# Fitting a helical minibinder to HrcA

The surface this binder covers on HrcA, the heat-inducible transcription repressor of Fructilactobacillus sanfranciscensis, is a set of strands where hydrophobic side chains lie among polar ones, with loops and helices alongside. All structures and effects on binding described here are computed estimates, untested by experiment.

Target sequence: MLTERQSMILKYIIDDYSKTGVPIGSKALAEQLPIHVSSATIRNEMAVLSHQNFIEKLHTSSGRVPSNQGYRYYIDNLAKPAKLDTKRLEYISEMLDGSFQQIDEIVRQSADILSHLTDYTALTFSPELTTENTIKHLQLVNLGLNRMMVVIVMGNEQVESQSFLVTNQYIDSQLSLATNLLNQQLVGKTAREVKQVFQSKILTELHTYLPDTKQFVRAIQAILSKIDDDHYFISGQMNMFEQNGKQDFSKIKSLYSMFNNDNGIDALLEKSSKPISVKIGAEFDNDWLKDYSIITGSYDLGNHGIGRIALIGPMRMSYPNMLGVVDAFRHELKNRISGYYRSYDQ

Starting binder, 93 residues: SARRARREAIAAFRAFLRVLRRSGRGDREAKRALERRARRRIRRLERGRGRAPTSEDYFELRKLFAAYILQLIEEGDRRALVEAVFVYDRIFR

In silico complex, binder last:
């Protein structure tokens, strides 16, 4: 789409703006480029870039800044992940080389490390299985003394239980019928799908065998909260407010709501087959993210699922440096978590 | 504290063995297989002087409990099921 000279000019405008935050004019650009052309030639090329919407003029300045289309072209065609220096690579390796008892400890620590390295907001996610974790069996158990227990065994061998109070008396045959109905409806479903089933008409049928239906639904919801993953960790949340520099209370409330809403983070992440992806301001469905970019990195753990990390920073970030950090970090996480699983895959 | 963590893991596997022995009912061959797996892990932990238990050790214990709980559900042994779930919750809570 762009010529080699036009691409060089766009790249330089973006790289300079990342450093300075100041629009650049054709004369300054002509002095700084590694090519031998007049400022008039540079001005003409910048006019072409402006007409094609890769750069734009701020209404108070004679210089040019990158447009959203300019950033997208730069990210897709011109930005290359920078190689991290040895000190940073050793830091990542050392901080992740701890003796962790659970995968979630590694994932949580990784958010702190990534945020510390970048001064941006970092998110890390527990690995998600390529095959969905589903209910293997559900059992109702009468405990006596007006108490009942529901036990759920999941496909990943997780066992969860919850007791609840009942006001009705139950005999074993009645509980067997209720248990059979529940298994017929719920076995093979994910926690998310089960939540949907209880928003349907199953409750009327269940009530026939289990009049204490409200208490049961509450117990199931408690179990599903333990199973359904809100398994991401976030670090450096305040960095977004400091990097932006603007005091917009409605933006602050929107960002806070996003981080505390289970569905908010998922809506922001790009679902891509690429191991690294970038989503920039104009590509978000909400206006308060217009000044930010999200870099998402993923890594494949085979039968143990897909791990993900994300970095949220200002749209004028250094993309080569941040892509390099995300790339190095996702590789180190893959290595560390794969080593954790290795004895079970043989 | 690695010594204490190792003793706690061994105690957790021994709690599983006590749960197995509490019920005289059920598939004896299946219970023996589970017992052999648990005792093998106990022996590894006992020989691992100075080493802390790993998440792999606790993952094996979860698999043992899940297998036994599913067996108890199929056999309809309510009392053993409640006890197994209670001990599981105490360990992994």
């Amino acid at each position: 789409m762009l010529t080699e000279r036009q691409s060089m000019i766009l790249k330089y405008i973006i790289d300079d703006y990342s450093k300075t935050g100041v629009p650049i004019g054709s004369k300054a650009l002509a002095e700084q480029l590694p090519i031998h052309v007049s400022s008039a030639t540079i001005r003409n090329e910048m006019a072409v870039l402006s007409h094609q919407n890769f750069i734009e003029k701020l209404h108070t300045s004679s210089g040019r800044v990158p447009s959203n289309q300019g950033y997208r072209y730069y990210i897709d065609n011109l930005a290359k992940p920078a190689k991290l220096d040895t000190k940073r690579l050793e830091y990542i390796s050392e901080m992740l080389d701890g003796s962790f008892q659970q995968i979630d400890e590694i994932v949580r620590q990784s958010a702190d490390i990534l945020s510390h390295l970048t001064d941006y907001t970092a998110l890390t996610f527990s690995p998600e299985l390529t095959t969905e974790n589903t209910i293997k069996h559900l059992q109702l158990v009468n405990l006596g003394l007006n108490r009942m227990m529901v036990v759920i065994v999941m496909g990943n061998e997780q066992v969860e239980s919850q007791s609840f109070l009942v006001t009705n008396q139950y005999i074993d045959s009645q509980l067997s019928l209720a248990t059979n109905l529940l298994n017929q409806q719920l076995v093979g479903k994910t926690a998310r799908e089960v939540k949907q089933v209880f928003q349907s008409k199953i409750l009327t049928e269940l009530h026939t065998y289990l009049p204490d239906t409200k208490q049961f639904v509450r117990a199931i919801q408690a179990i599903l909260s333990k199973i359904d993953d809100d398994h991401y960790f976030i670090s450096g949340q305040m960095n977004m407010f400091e990097q932006n520099g603007k005091q917009d209370f409605s933006k602050i409330k929107s960002l806070y709501s996003m981080f505390n809403n289970d569905n908010g983070i998922d809506a922001l992440l790009e679902k891509s087959s690429k191991p690294i992806s970038v989503k920039i301001g104009a590509e978000f469905d909400n206006d308060w993210l217009k000044d930010y970019s999200i870099i998402t990195g993923s890594y494949d753990l085979g039968n143990h699922g897909i791990g993900r990390i994300a970095l949220i920073g200002p749209m004028r970030m250094s993309y080569p440096n941040m892509l390099g950090v995300v790339d190095a970090f996702r590789h180190e996480l893959k290595n560390r978590i794969s080593g954790y699983y290795r004895s079970y895959d043989q | 504290s690695a010594r204490r963590a190792r003793r706690e893991a061994i105690a957790a596997f021994r709690a599983f063995l006590r749960v197995l022995r509490r019920s005289g009912r059920g598939d004896r061959e299946a219970k023996r297989a589970l017992e052999r797996r648990a005792r093998r892990r106990i022996r590894r932990l006992e020989r691992g002087r100075g080493r802390a238990p790993t998440s792999e050790d606790y993952f094996e214990l979860r698999k043992l409990f899940a297998a036994y709980i599913l067996q108890l559900i199929e056999e309809g042994d309510r009392r053993a099921l409640v006890e197994a779930v209670f001990v599981y919750d105490r360990i992994f809570r």

Binder helix 3 lies against the target's H137, V153, E157 and V159 and reaches its Y340 and Y344, while helix 4 covers target V141, L143, M149 and V151. Every replacement is made in the binder, and each variant builds on the template, meaning the best design so far.

## Helix 3 and the loop before it

The first variant changes T to D at position 54, E to L at 56, A to H at 66 and V to N at 85. It would seem that this leaves predicted affinity far lower. In the template, A66 sits against target E157, and V85 against target M149 and V151. Crowding the first site or making the second polar could hurt, but the variant has no reliable placement to inspect.

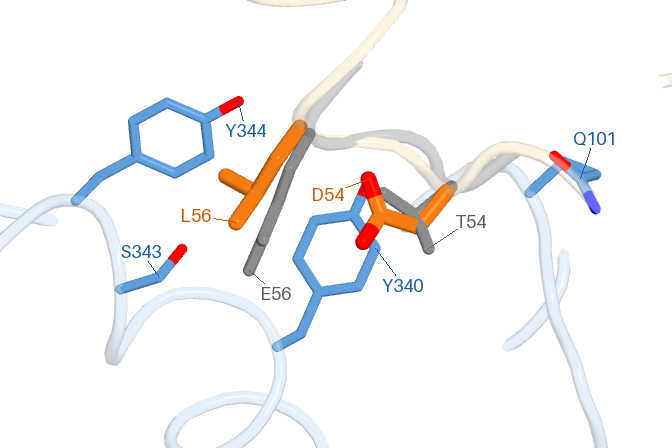
E to L at 56 and T to D at 54 are overlaid on the template's pose, with old side chains gray, new ones orange and target Q101, Y340, S343 and Y344 blue. These views use one predicted model apiece and draw its polar contacts as dashes; the description keeps to bonds found in a majority of the models.

Here's the takeaway for E to L at position 56, E to D at 60, L to Y at 70 and I to L at 73: predicted binding deteriorates sharply. The binding geometry becomes uncertain. Binder L70 normally nestles against target K136, H137 and V153, where tyrosine may be too bulky.

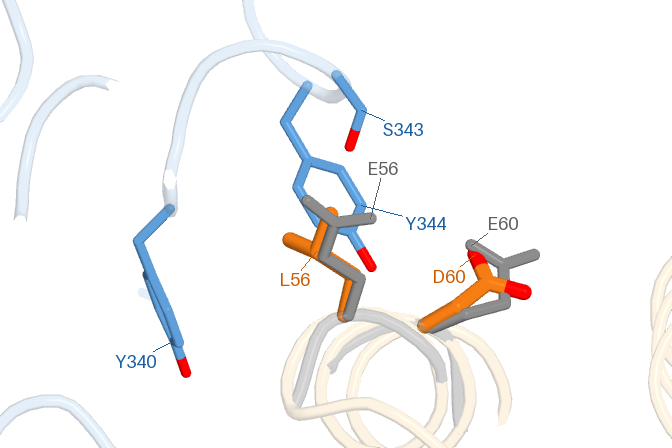
E to L at 56 and E to D at 60 are overlaid on the template's pose near target Y340, S343 and Y344.

When S to A at position 55, A to K at 66 and R to A at 78 are introduced, the modeled complex is weaker. You might expect lysine to pair with target E157, but no dependable arrangement emerges. Alanine at 78 also cannot keep arginine's salt bridge to target D172.

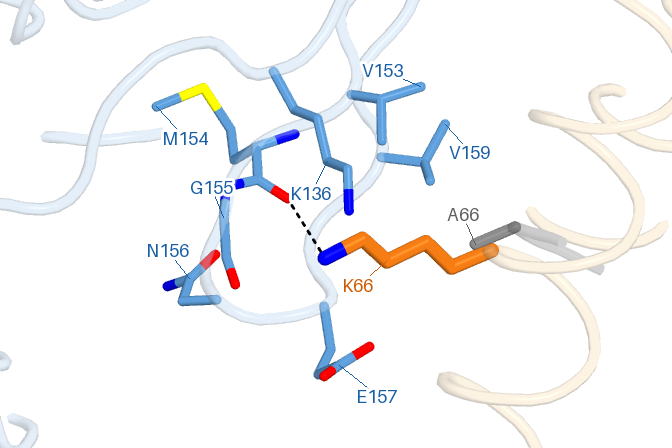
A to K at 66 is shown with target K136, V153, E157 and V159.

It would seem that P to H at position 53, S to V at 55, K to M at 63 and L to F at 81 leave predicted affinity much lower. Methionine removes a positive charge beside target E157, which may matter, though the variant's placement is too uncertain to single out a cause.

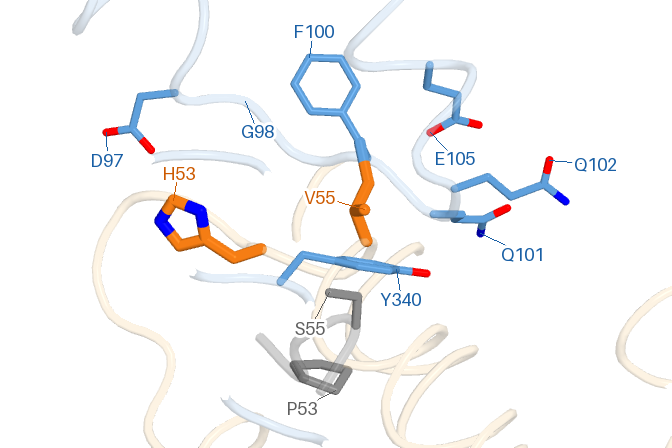
S to V at 55 and P to H at 53 appear near target F100, Q101, Q102 and Y340.

## Helices 3 and 4 across the strands

Here's the takeaway for F to G at position 59, K to N at 63 and D to P at 89: computed binding falls steeply, with no convincing fit. Proline cannot reproduce the side-chain hydrogen bond from binder D89 to target S161, and both proline and glycine tend to destabilize helices.

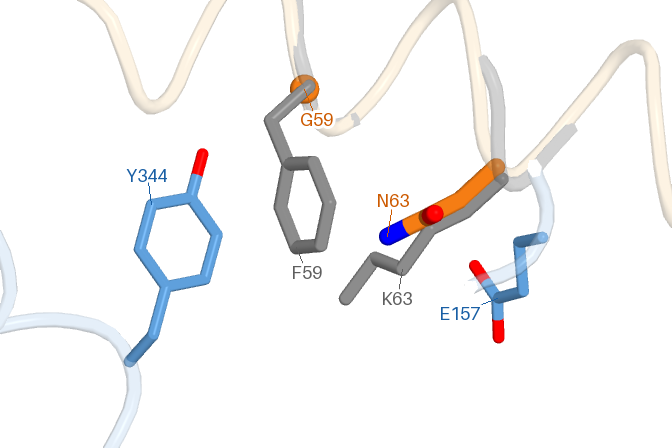
K to N at 63 and F to G at 59 are overlaid on the template's pose with target E157 and Y344.

With D to F at position 57, L to Y at 81 and Y to L at 88, the predicted complex is far weaker. The template's Y88 rests on target V159, and leucine may cover it less well. The new contacts cannot be read with confidence.

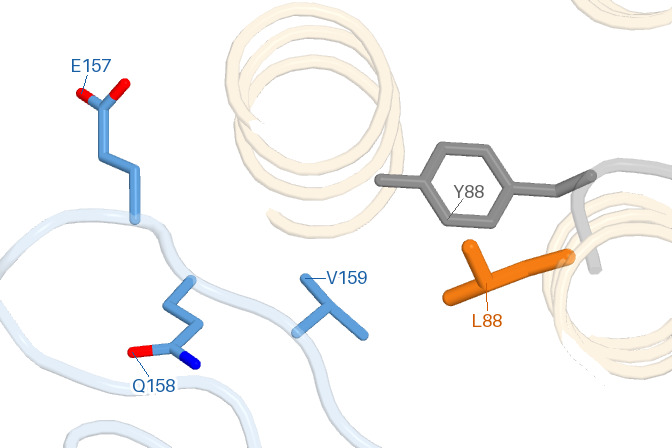
Y to L at 88 is shown beside target E157, Q158 and V159.

Changing F to T at position 59, E to D at 60, I to N at 73 and Y to H at 88 would seem to leave expected affinity far lower. No clear binding mode appears. Binder I73 lies against target H137 and Q139 in the template, so more polar side chains here and at 88 plausibly sacrifice packing on both helices.

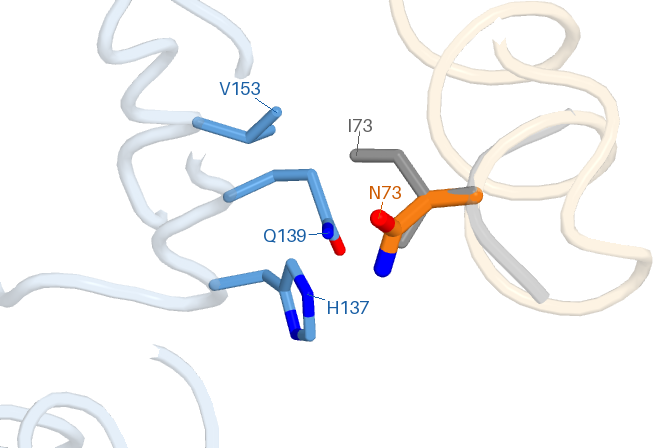
I to N at 73 is overlaid on the template's pose by target H137, Q139 and V153.

Here's the takeaway for A to R at position 5, R to K at 78 and D to H at 89: predicted binding improves. Binder H89 keeps the hydrogen bond to target S161 and adds packing against target E160, where removing aspartate may also ease charge repulsion. Binder K78 stays on target V141 but gives up the salt bridge, and R5 on helix 1 just grazes target S99. All three enter the template, their separate contributions unknown.

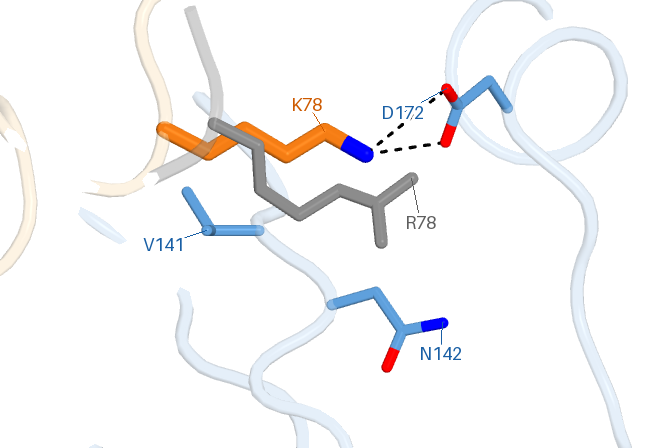
R to K at 78 is shown with target V141, N142 and D172.

When P to T at position 53, I to Y at 69 and L to R at 70 go in, the modeled complex is much weaker and lacks a trustworthy orientation. Binder I69 and L70 cover target V159 and V153 respectively, and those valines probably suit aliphatic partners better than a large ring or a charge.

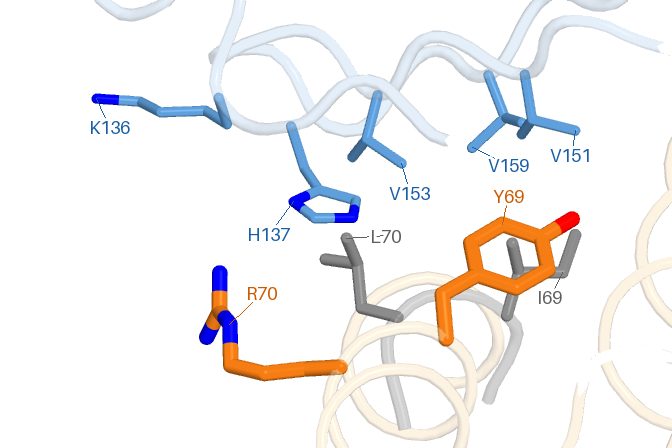
L to R at 70 and I to Y at 69 appear with target K136, H137, V153 and V159.

It would seem that P to G at position 53, A to S at 66 and L to F at 70 leave predicted affinity far lower. Binder S66 gains a hydrogen bond to target E157, but G53 loses the backbone bond to target S99. Binder F70 retains target H137 while losing K136 and V153. The added bond apparently cannot offset these losses.

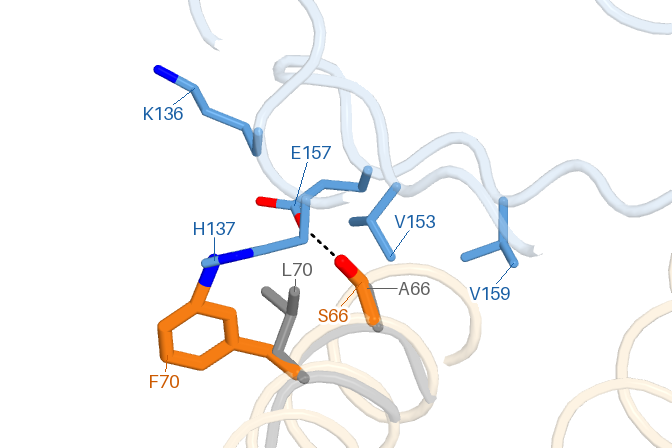
A to S at 66 and L to F at 70 are shown with target K136, H137, V153 and E157.

The takeaway for L to V at position 81, Y to M at 88 and H to V at 89 is that computed binding deteriorates badly. The placement is unreliable, but neither M88 nor V89 can maintain the template's hydrogen bonds, from Y88 to the backbone of target V159 and from H89 to target S161.

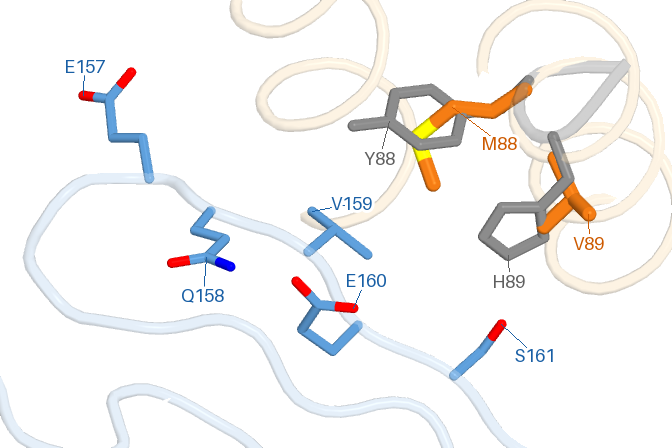
Y to M at 88 and H to V at 89 appear along target E157 through S161.

## Helix 3 between the strands and the target's C-terminal end

When S to L at position 55, L to I at 70 and I to M at 73 are introduced, the predicted complex is tighter. Binder M73 keeps target H137 and Q139 and also reaches V151 and V153, as might be expected of a long, flexible side chain. Binder I70 holds target H137 and V153, while L55 trades target Y340 for Y341 and Y344. The binder also shifts, and its R62 bonds to the backbone of target N156. The credit belongs to the set, which becomes the template.

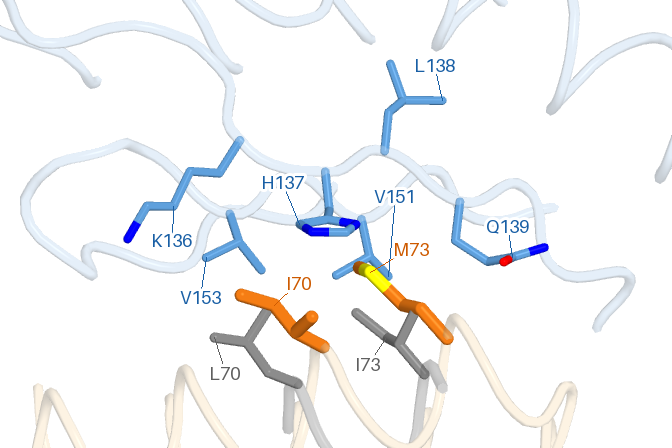
I to M at 73 and L to I at 70 are shown with target H137, Q139, V151 and V153.

It would seem that R to N at position 51, T to Y at 54, L to E at 55 and A to N at 66 leave modeled affinity much lower. New hydrogen bonds form to target E157, Y340, S343 and Y344. However, the binder moves, losing its earlier packing at 54 and 55, its R62 bond and the contact of V82 with target M149. Exposed hydrogen bonds compete with water and may be poor compensation.

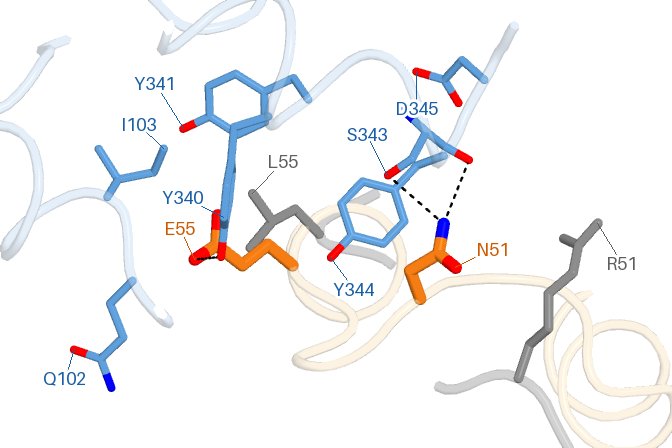
L to E at 55 and R to N at 51 appear near target Y340, Y341, S343 and Y344.

Here's the takeaway for E to S at position 56, R to A at 62, A to L at 66 and E to Q at 74: expected binding drops heavily, leaving no well-defined complex. Alanine cannot make arginine's bond to target N156, and leucine may crowd target E157.

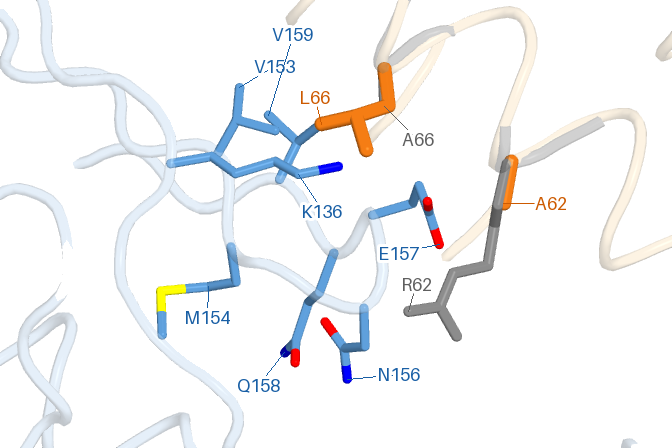
A to L at 66 and R to A at 62 are overlaid on the template's pose near target N156, E157 and V159.

With R to K at position 25, F to A at 59, E to K at 74 and A to L at 80, the modeled complex is tighter. None of the new side chains touches the target consistently, so their contacts don't explain the gain. The binder repositions, giving up its R62 bond, while its E56 forms a backbone-to-backbone hydrogen bond with target Y340 and its R5 settles on target S99. All four replacements carry forward.

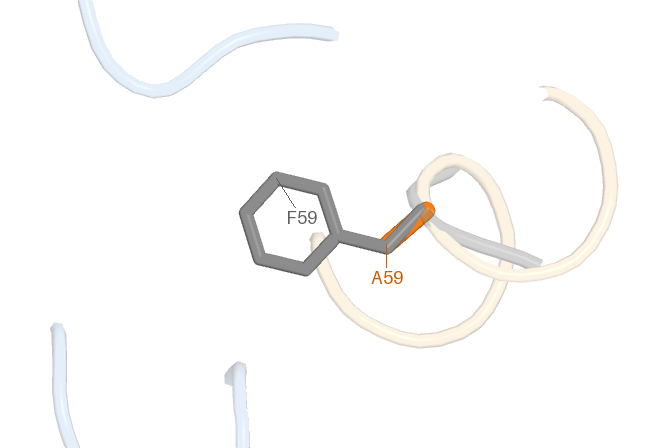
F to A at 59 is shown with the earlier binder overlaid on the new pose and no target residue close enough to draw.

It would seem that R to E at position 5, R to G at 49, L to S at 55 and M to I at 73 leave predicted affinity lower. Binder E5 loses target S99, and S55 swaps packing on target F100, Q102, I103 and Y340 for a backbone bond to Y340. Binder I73 keeps only target Q139, suggesting that methionine's reach matters.

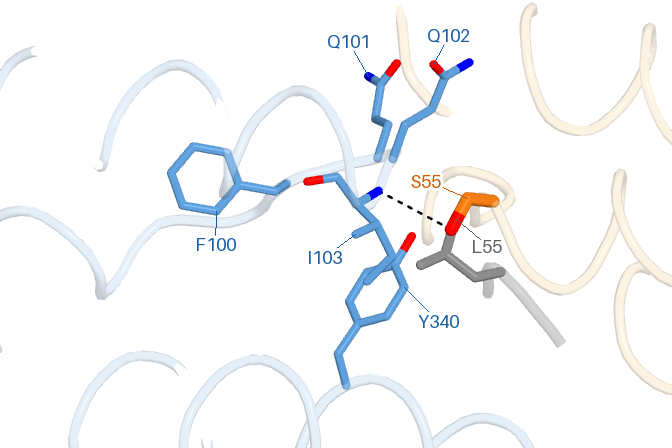
L to S at 55 is shown with target F100, Q102, I103 and Y340.

Here's the takeaway for R to K at position 44, L to P at 55 and L to S at 80: predicted binding holds about steady, and the template stays. Proline loses leucine's packing, and the binder's R5 contact and E56 backbone bond to target Y340 disappear too. These may be dispensable, or offset by binder V82 regaining target M149.

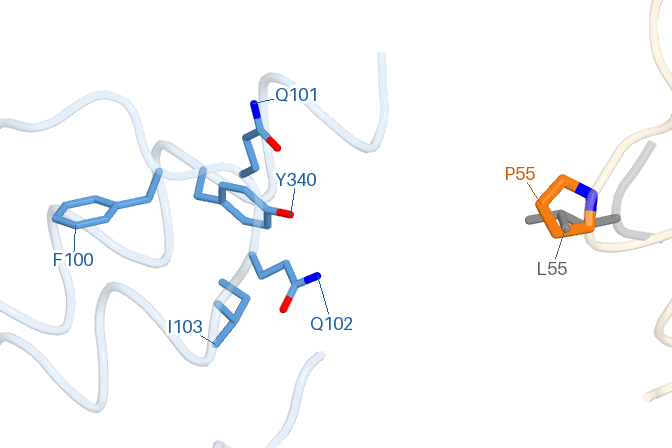
L to P at 55 is shown with target F100, Q102, I103 and Y340.

## The whole interface

The best design is the template formed by the replacements at 25, 59, 74 and 80, which also inherits R5, L55, I70, M73, K78 and H89. It is predicted to bind far better than the start, with a confidently modeled interface.

Final sequence: SARRRRREAIAAFRAFLRVLRRSGKGDREAKRALERRARRRIRRLERGRGRAPTLEDYAELRKLFAAYIIQLMKEGDKRLLVEAVFVYHRIFR

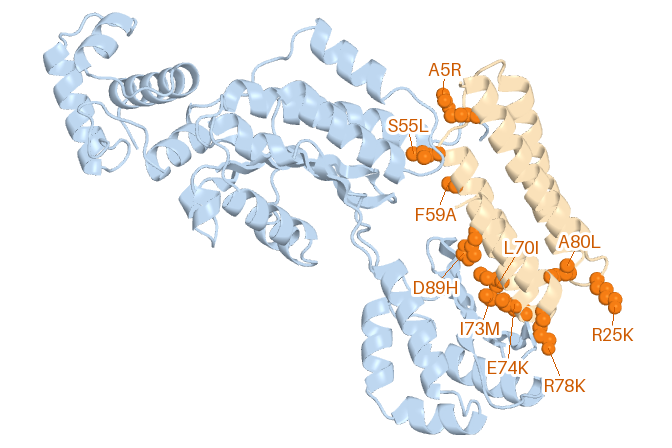
The final complex shows the target in pale blue and the binder in pale orange, with side chains that differ from the start as orange spheres.

The predictions favor aliphatic coverage of the target's strands: binder I69 on V159, I70 on V153, a long M73 reaching V151 and V153, and valines at 82 and 85 over V141, L143 and V151. Alongside these, they favor rings that can hydrogen-bond, with binder Y88 engaging the target backbone at E157 and V159, and H89 engaging target S161. Binder L55 and E56 add a patch around target Y340, though it seems more negotiable.

Position 66 looks best kept as alanine, since every variant with something larger fares worse. The models also argue against aromatic or charged residues at 70, giving up the hydrogen bonds at 88 and 89, and trading packing for exposed polar contacts. Because the replacements always come in groups, each of these preferences remains an inference.